Substitutions in a nanobody against a Helicobacter cetorum copper iron binding protein

The target was the copper iron binding protein of Helicobacter cetorum, or possibly one domain of it: MKASFFVPTITSGSCIERLESYIGDLDGVSHVDVSVAKKKVLVKFSSATSTKAIVEAIRDAGYEAMFNAEEDF

The starting binder was this nanobody, numbered sequentially along the chain: EVQLQASGGGLVQPGGSLRLSCAASGITSLISVMSWYRQAPGKQREVVATITSAGRTNYQDSVEGRFTISRDMAKNTVYLQMNSLKPEDTAVYFCNAIIMSSSILEYWGQGTQVTVSS

The predicted pose of the binder on its target:
Amino acid sequence: MKASFFVPTITSGSCIERLESYIGDLDGVSHVDVSVAKKKVLVKFSSATSTKAIVEAIRDAGYEAMFNAEEDF
Amino acid sequence: EVQLQASGGGLVQPGGSLRLSCAASGITSLISVMSWYRQAPGKQREVVATITSAGRTNYQDSVEGRFTISRDMAKNTVYLQMNSLKPEDTAVYFCNAIIMSSSILEYWGQGTQVTVSS
């Protein structure tokens, strides 16, 4: 499964490692791609996690996020 | 009508300080994120700092430790305290507000010029 998240609080490349760590620690996450320019995070994941859990992980990392249900990857 | 009014720019020597303000009016919803951006001549607009309604802050690497973003929730105003200013900080600074509810609404203010020169 793939999901996109709008993360308007991304400021620079230094955000990437922290976001990847928090999201990647979730069971079922296989890939995290952070776009600083687009302020978006793409996550590949299995049914062991959910978009809600991913949003919470992004918020735990110190960012604000919204799941973008209308965007396909 | 939504308006974001930025002020506080000016001419300052290297090593000096400035404080920018941006007041949002016409917004009745909670503003999820307020931000400062800047654009130097011939460059793309870039994010400088962000602050959430919960008070969490994020900074561009080049300004971290020198700039501090803050907001006054009662006045719906965001500030940028800029210390240890360098010539490369010279740019037009813009404030931005994002409301994240059932949809995303984004608003921009007019710019305020910051010039760092001896």
């Amino acid at each position: 499964m793939k999901a996109s998240f709008f993360v308007p609080t991304i400021t620079s490349g230094s955000c990437i490692e922290r976001l990847e760590s928090y999201i990647g620690d979730l069971d079922g996450v296989s890939h995290v791609d952070v776009s600083v320019a687009k302020k978006k995070v793409l996550v590949k994941f299995s049914s062991a996690t959910s978009t809600k859990a991913i949003v919470e992980a992004i918020r735990d990392a110190g960012y604000e996020a919204m799941f973008n249900a209308e965007e396909d990857f | 009508e939504v308006q974001l009014q930025a002020s506080g720019g000016g001419l300052v020597q290297p090593g000096g300080s400035l404080r920018l303000s941006c007041a949002a009016s016409g917004i009745t919803s909670l503003i999820s994120v307020m931000s400062w951006y800047r654009q130097a001549p011939g460059k793309q607009r870039e994010v400088v700092a962000t602050i959430t309604s919960a008070g969490r802050t994020n900074y561009q690497d080049s300004v971290e430790g020198r700039f501090t973003i803050s907001r006054d929730m009662a006045k719906n105003t965001v500030y940028l305290q800029m210390n240890s200013l360098k010539p490369e900080d010279t740019a037009v600074y813009f404030c931005n507000a994002i409301i994240m509810s059932s949809s995303i609404l984004e608003y921009w203010g007019q710019g305020t010029q910051v010039t760092v020169s001896s």

All structures and effects on binding described here were computed rather than measured.

The first design carried R56D in the binder's CDR2 loop, where Arg56 lay against target Gly62. The predicted verdict on R56D was improved binding, and the substitution was kept. Asp56 still rested on Gly62, so the contacts alone did not explain the gain. Target Arg59 was nearby, however, and a negative side chain may have suited that neighborhood better than a positive one.

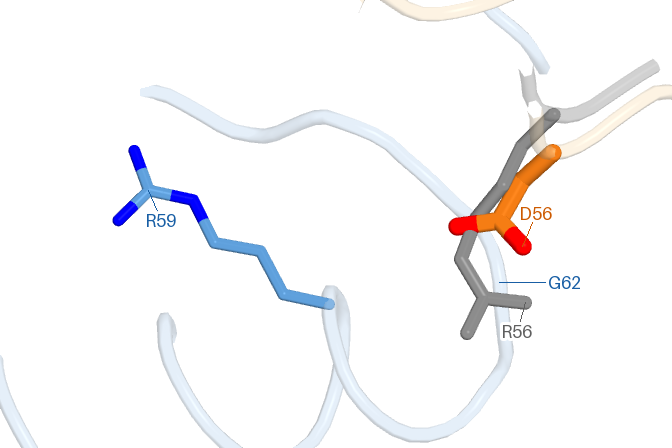
R56D near target Arg59 and Gly62, with the old side chain gray, the new one orange and target residues blue. Dashes in these pictures mark polar contacts in a single prediction; only those that persist from model to model count as bonds in the text.

S101Q lengthened a CDR3 serine that only grazed target Met66. For binding, it was computed to be neutral, and it was not retained. Gln101 made the same marginal contact, suggesting that its amide found no partner.

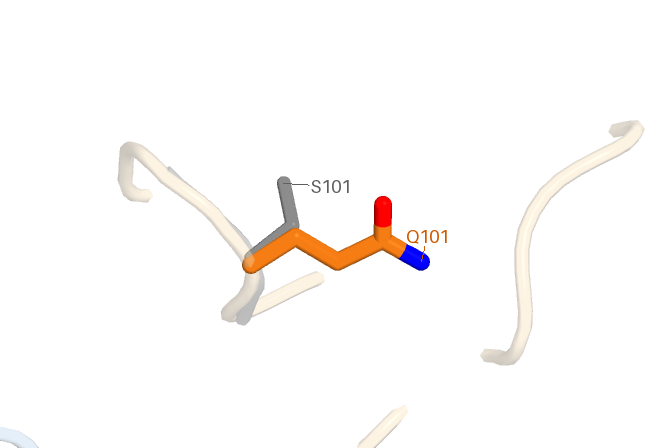
S101Q, with no target residue close enough to draw.

S101T gave the same serine, at the fringe of target Met66, an extra methyl group. With S101T in place, predicted binding was about the same as for the best design so far, and serine stayed. Threonine also merely brushed Met66, probably burying little additional surface.

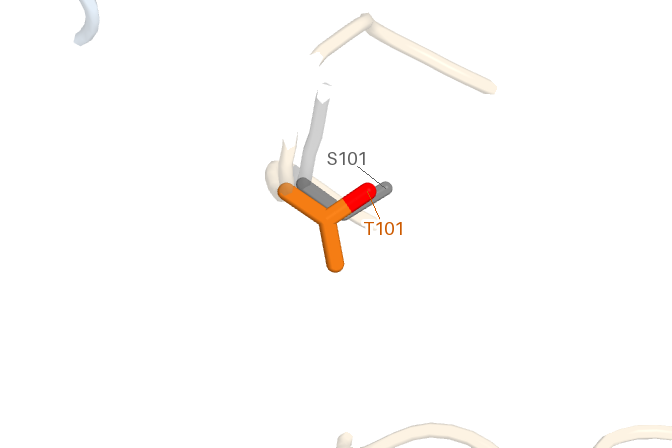
S101T, with no target residue within drawing range.

T50I replaced a CDR2 threonine that sat against target Thr9. In sum, it was a large predicted setback and was discarded. The binder could no longer be placed reliably on the target, so its new contacts were unknown. A larger side chain without a hydroxyl may have fitted poorly against this polar stretch of target loop.

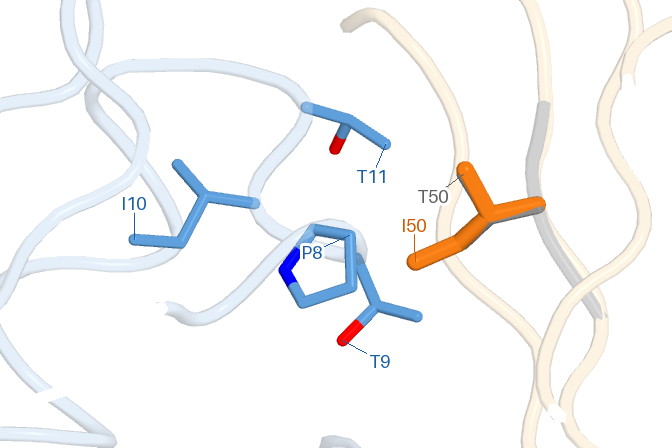
T50I laid onto the earlier pose, beside target Pro8, Thr9, Ile10 and Thr11.

S103Q altered another CDR3 serine with only a glancing contact to target Met66. Modelled binding moved neither up nor down relative to the best design so far, which stood. Gln103 engaged Met66 no more closely despite its longer reach.

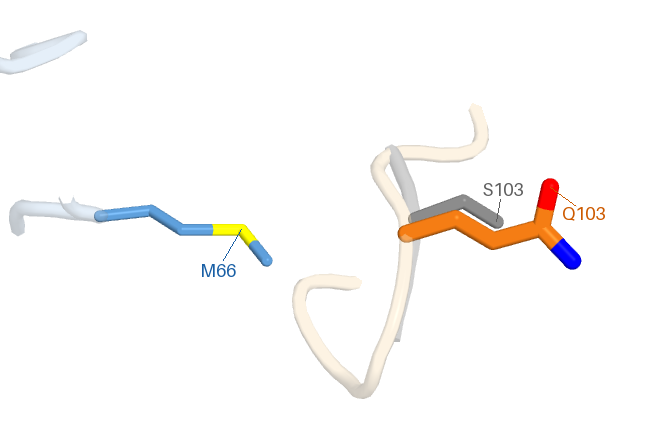
S103Q beside target Met66.

S103M put a flexible, nonpolar side chain in place of that serine bordering target Met66. It left predicted binding flat and was not adopted. Two methionines can pack well together, but these scarcely met, suggesting that position 103 was too peripheral to benefit.

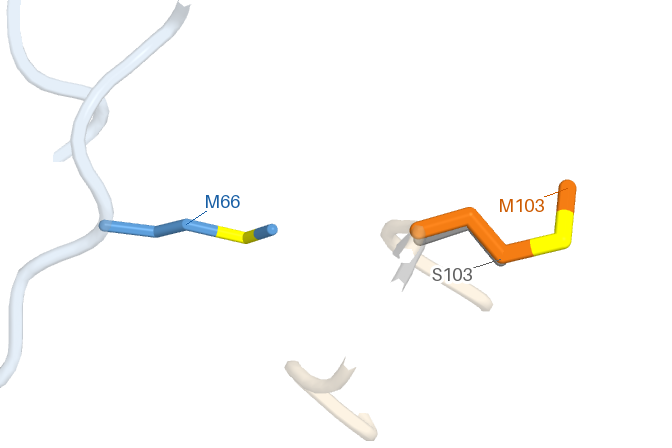
S103M beside target Met66.

Y59N changed a CDR2 tyrosine whose backbone formed a hydrogen bond to target Thr11. The computed verdict was improved binding, and Y59N joined R56D. Asn59 kept the backbone bond, and the new contacts appeared elsewhere. Binder Thr50 gained a hydrogen bond to the backbone of target Thr9, while binder Asp61 settled against target Ser12 and bonded to it through its own backbone. Removing the ring may have let this face of the nanobody seat more closely.

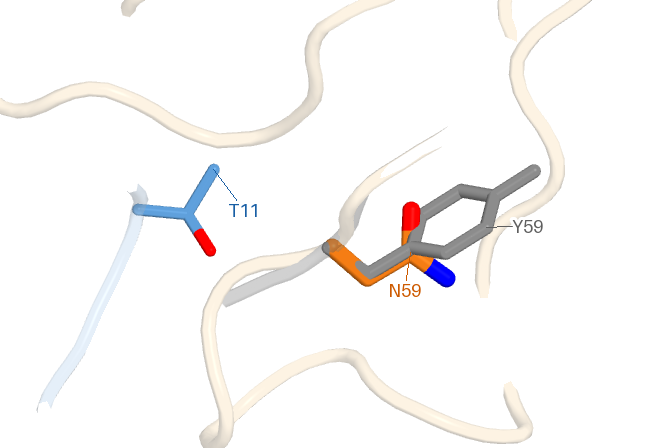
Y59N beside target Thr11.

A54R/I104V changed binder Ala54 in CDR2, which had no lasting target contact, and Ile104 in CDR3, which touched target Phe6 and Met66. For binding, the pair was predicted to be beneficial, and both were carried forward. Arg54 lay against target Arg59 despite their like charges, while Val104 kept Phe6 and lost Met66. Arginines can stack their flat guanidinium groups, which might have offset the repulsion, but neither substitution was tested alone.

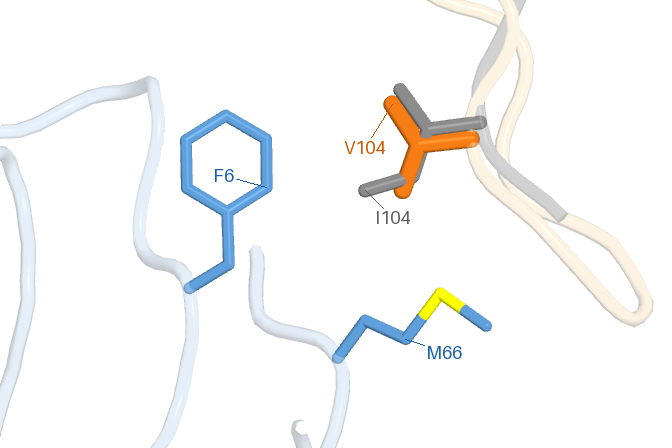
I104V beside target Phe6 and Met66.

N58Y/N59I replaced adjacent CDR2 asparagines. Asn58 hydrogen-bonded to the backbone of target Gly62 and to target Tyr63, against which it also rested, and Asn59 bonded through its backbone to target Thr11. With the pair in place, predicted binding was far weaker than for the best design so far, and both were dropped. No dependable arrangement of the complex emerged. A bulky tyrosine probably could not reproduce the bonds of Asn58, although Ile59 may have contributed.

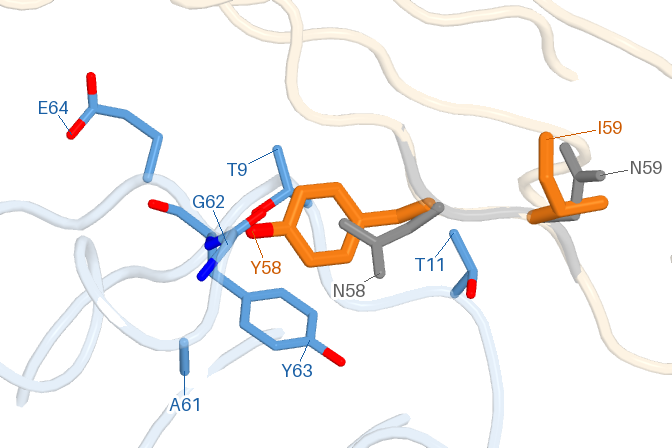
N58Y/N59I laid onto the earlier pose, with target Thr9, Thr11 and Ala61 through Glu64.

I98V shortened a CDR3 isoleucine that by then rested only on target Pro8. The result was a predicted setback, so isoleucine stayed. Val98 had no persistent contact with the target. Losing a single carbon apparently left it too short to reach the nonpolar proline ring.

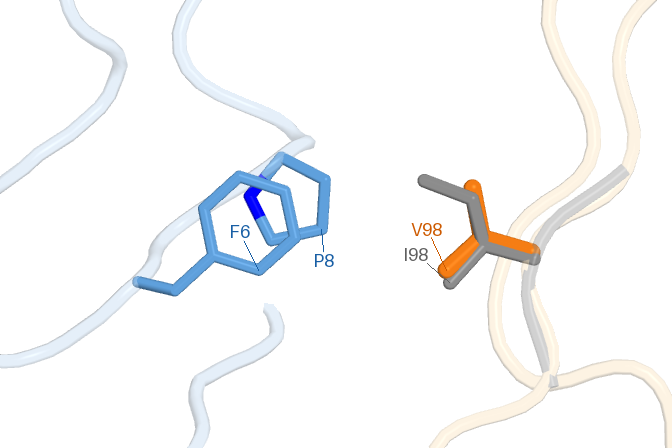
I98V near target Phe6 and Pro8.

M100L/V104I changed two CDR3 residues. Met100 spread across target Phe6, Pro8, Glu64, Ala65 and Met66, and Val104 touched Phe6. Modelled binding neither rose nor fell, and the best design so far was unchanged. Leu100 lost Pro8 and Ala65, while Ile104 regained Met66. A loss and a gain may have cancelled, or both conservative substitutions may have mattered little.

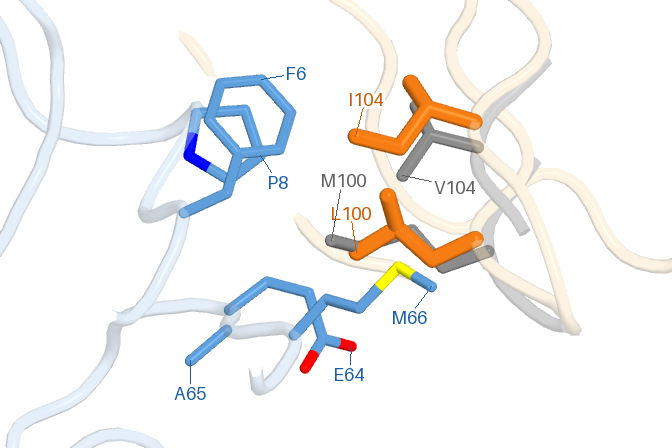
M100L/V104I with target Phe6, Pro8, Glu64, Ala65 and Met66.

R54W/N58Y introduced aromatic rings at binder Arg54, which lay against target Arg59, and Asn58, which bonded to target Gly62 and Tyr63. The pair sent predicted binding far down and was rejected. The complex had no trustworthy geometry from which to read contacts. The recurrence of N58Y cast suspicion on tyrosine, though the effect of tryptophan could not be separated.

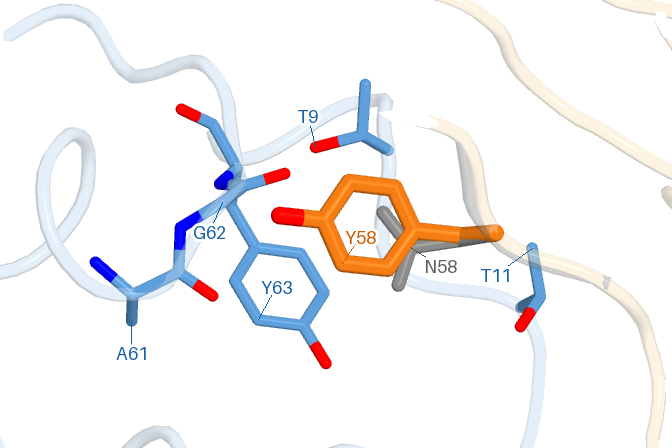
N58Y laid onto the earlier pose, with target Thr9, Thr11, Ala61, Gly62 and Tyr63.

S32T/N58H changed binder Ser32 in CDR1, which skimmed target Glu64, along with Asn58, the partner of target Gly62 and Tyr63. The predicted verdict was greatly worsened binding, and neither was kept. Thr32 made fuller contact with Glu64. His58 retained the bond to Gly62 and still lay against Tyr63, but no longer hydrogen-bonded to it. That loss, or the bulk of the ring, was a plausible cause, although Thr32 could not be excluded.

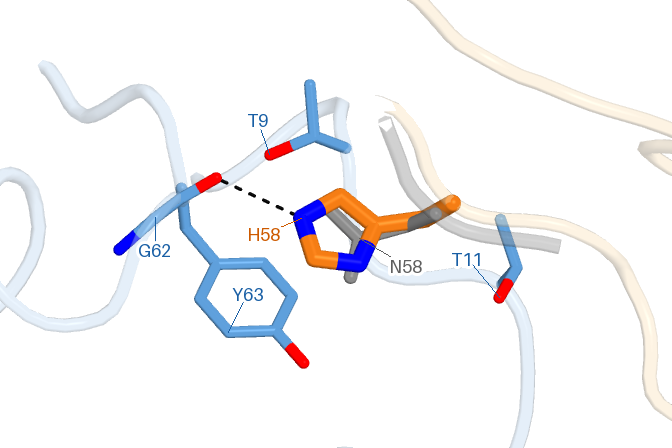
N58H with target Thr9, Thr11, Gly62 and Tyr63.

S101Q was tried again on the updated binder, where Ser101 still only grazed target Met66. For binding, it was predicted to be neutral, and serine remained. The glutamine's contact was just as faint, so the intervening substitutions had apparently not drawn this position into the interface.

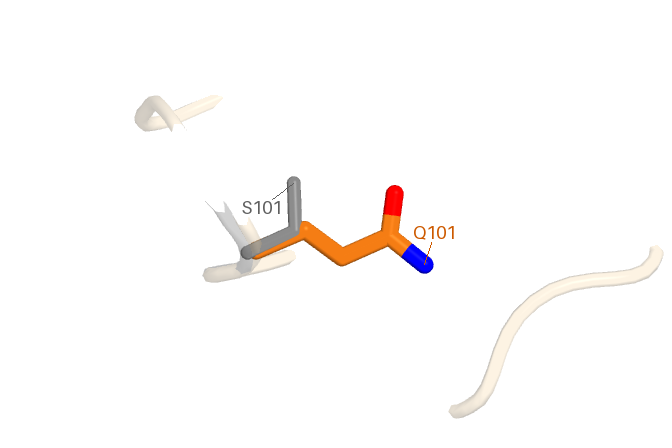
S101Q in the updated binder, with no target residue near enough to draw.

T50Y/N59S replaced binder Thr50, which rested on target Thr9 and bonded to its backbone, and Asn59, whose backbone bonded to target Thr11. With both in place, computed binding was far weaker than for the best design so far, and they were set aside. The binder's placement was uncertain. Serine could in principle keep a backbone bond, making crowding by Tyr50 the likelier, though unproven, explanation.

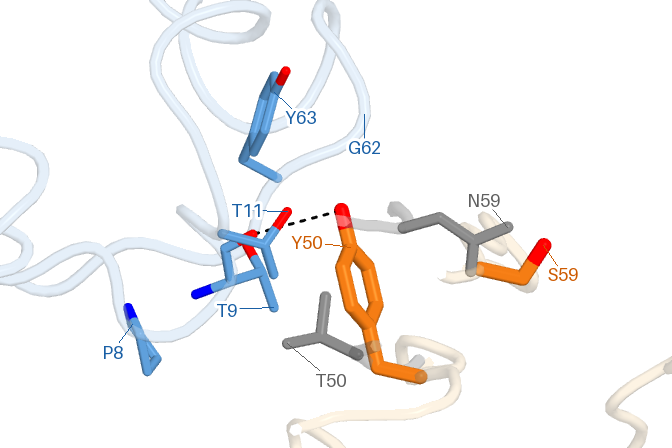
T50Y/N59S with target Pro8, Thr9, Thr11, Gly62 and Tyr63.

T52S/N58Y trimmed binder Thr52, which lightly touched target Thr9, Gly62, Tyr63 and Glu64, and enlarged Asn58, which bonded to Gly62 and Tyr63. It amounted to a large predicted setback and was not carried forward. No reliable bound structure was obtained. Every design containing N58Y had fared this way, each with a different companion, which pointed to Tyr58 without isolating it.

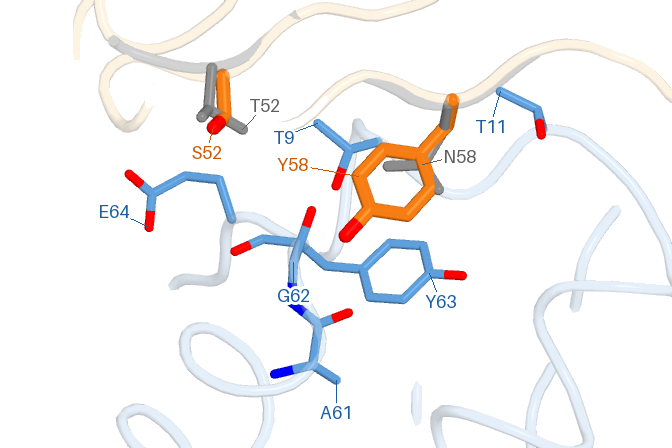
T52S/N58Y laid onto the earlier pose, with target Thr9, Thr11 and Ala61 through Glu64.

T50I/S103Y changed binder Thr50, hydrogen-bonded to the backbone of target Thr9, and Ser103, at the edge of target Met66. Modelled binding moved sharply downward, and the best design so far stood. The binder's position could not be assigned with confidence. T50I alone had done the same earlier, whereas position 103 had tolerated other substitutions, so Ile50 was probably responsible.

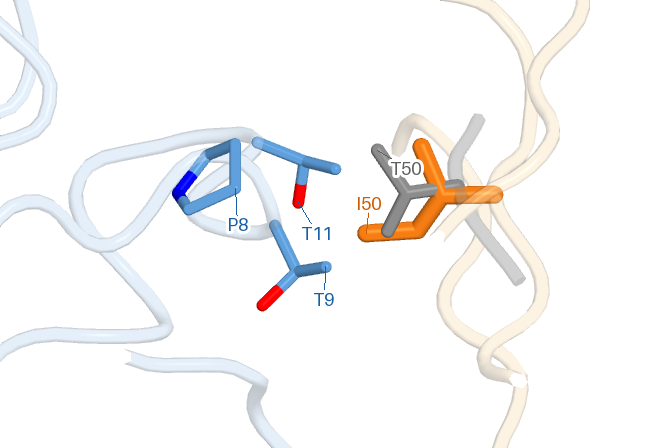
T50I with target Pro8, Thr9 and Thr11.

S32N/I98M replaced binder Ser32, which skimmed target Glu64, and Ile98, which rested on target Pro8. The pair brought predicted binding up from the best design so far, and both were kept. Asn32 remained marginal, while Met98 reached target Phe6 as well as Pro8. A longer, flexible side chain plausibly covered this nonpolar patch better, consistent with the setback from valine, although Asn32 may have shared in the gain.

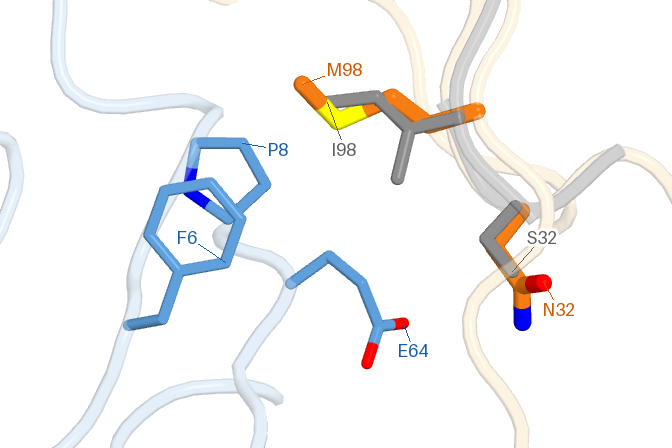
S32N/I98M with target Phe6, Pro8 and Glu64.

The best design overall carried S32N/A54R/R56D/Y59N/I98M/I104V. It had a confidently modelled interface and was predicted to bind far better than the starting nanobody. Its sequence was: EVQLQASGGGLVQPGGSLRLSCAASGITSLINVMSWYRQAPGKQREVVATITSRGDTNNQDSVEGRFTISRDMAKNTVYLQMNSLKPEDTAVYFCNAMIMSSSVLEYWGQGTQVTVSS

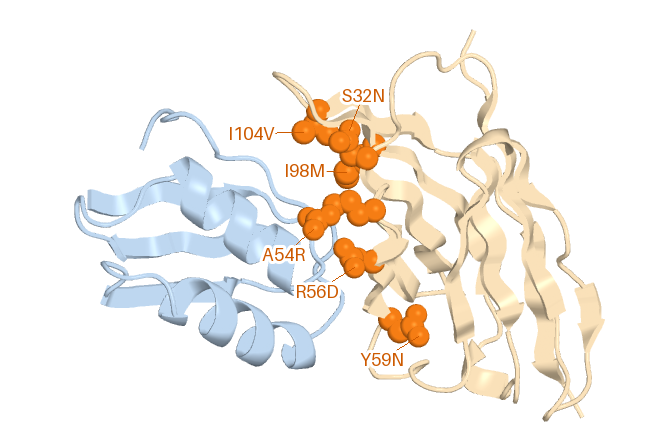
The final complex, with the target pale blue, the binder pale orange and side chains that differ from the start as orange spheres.

The predictions favored compact polar side chains where CDR2 met the target's loops. Binder Thr50 bonded to the backbone of target Thr9, and binder Asn58 to target Gly62 and Tyr63. Asparagine was preferred to tyrosine at binder position 59, and aspartate to arginine at 56. Binder Val33, Tyr37, Val47 and Asp61 also formed part of the interface, touching target Thr9 and Glu64, Lys39, Thr11, and Ser12 and Ser14, respectively, but were never varied.

Over target Phe6, Pro8 and Met66, the predictions favored nonpolar CDR3 side chains with enough reach, as in binder Met98 and Met100. Met98, Val104, Arg54 and Asn32 were supported only as members of pairs, and the single substitutions at binder positions 101 and 103 offered nothing. The predictions argued against shortening binder residue 98 and, most strongly, against enlarging Thr50 or Asn58, since every design that did so fared far worse.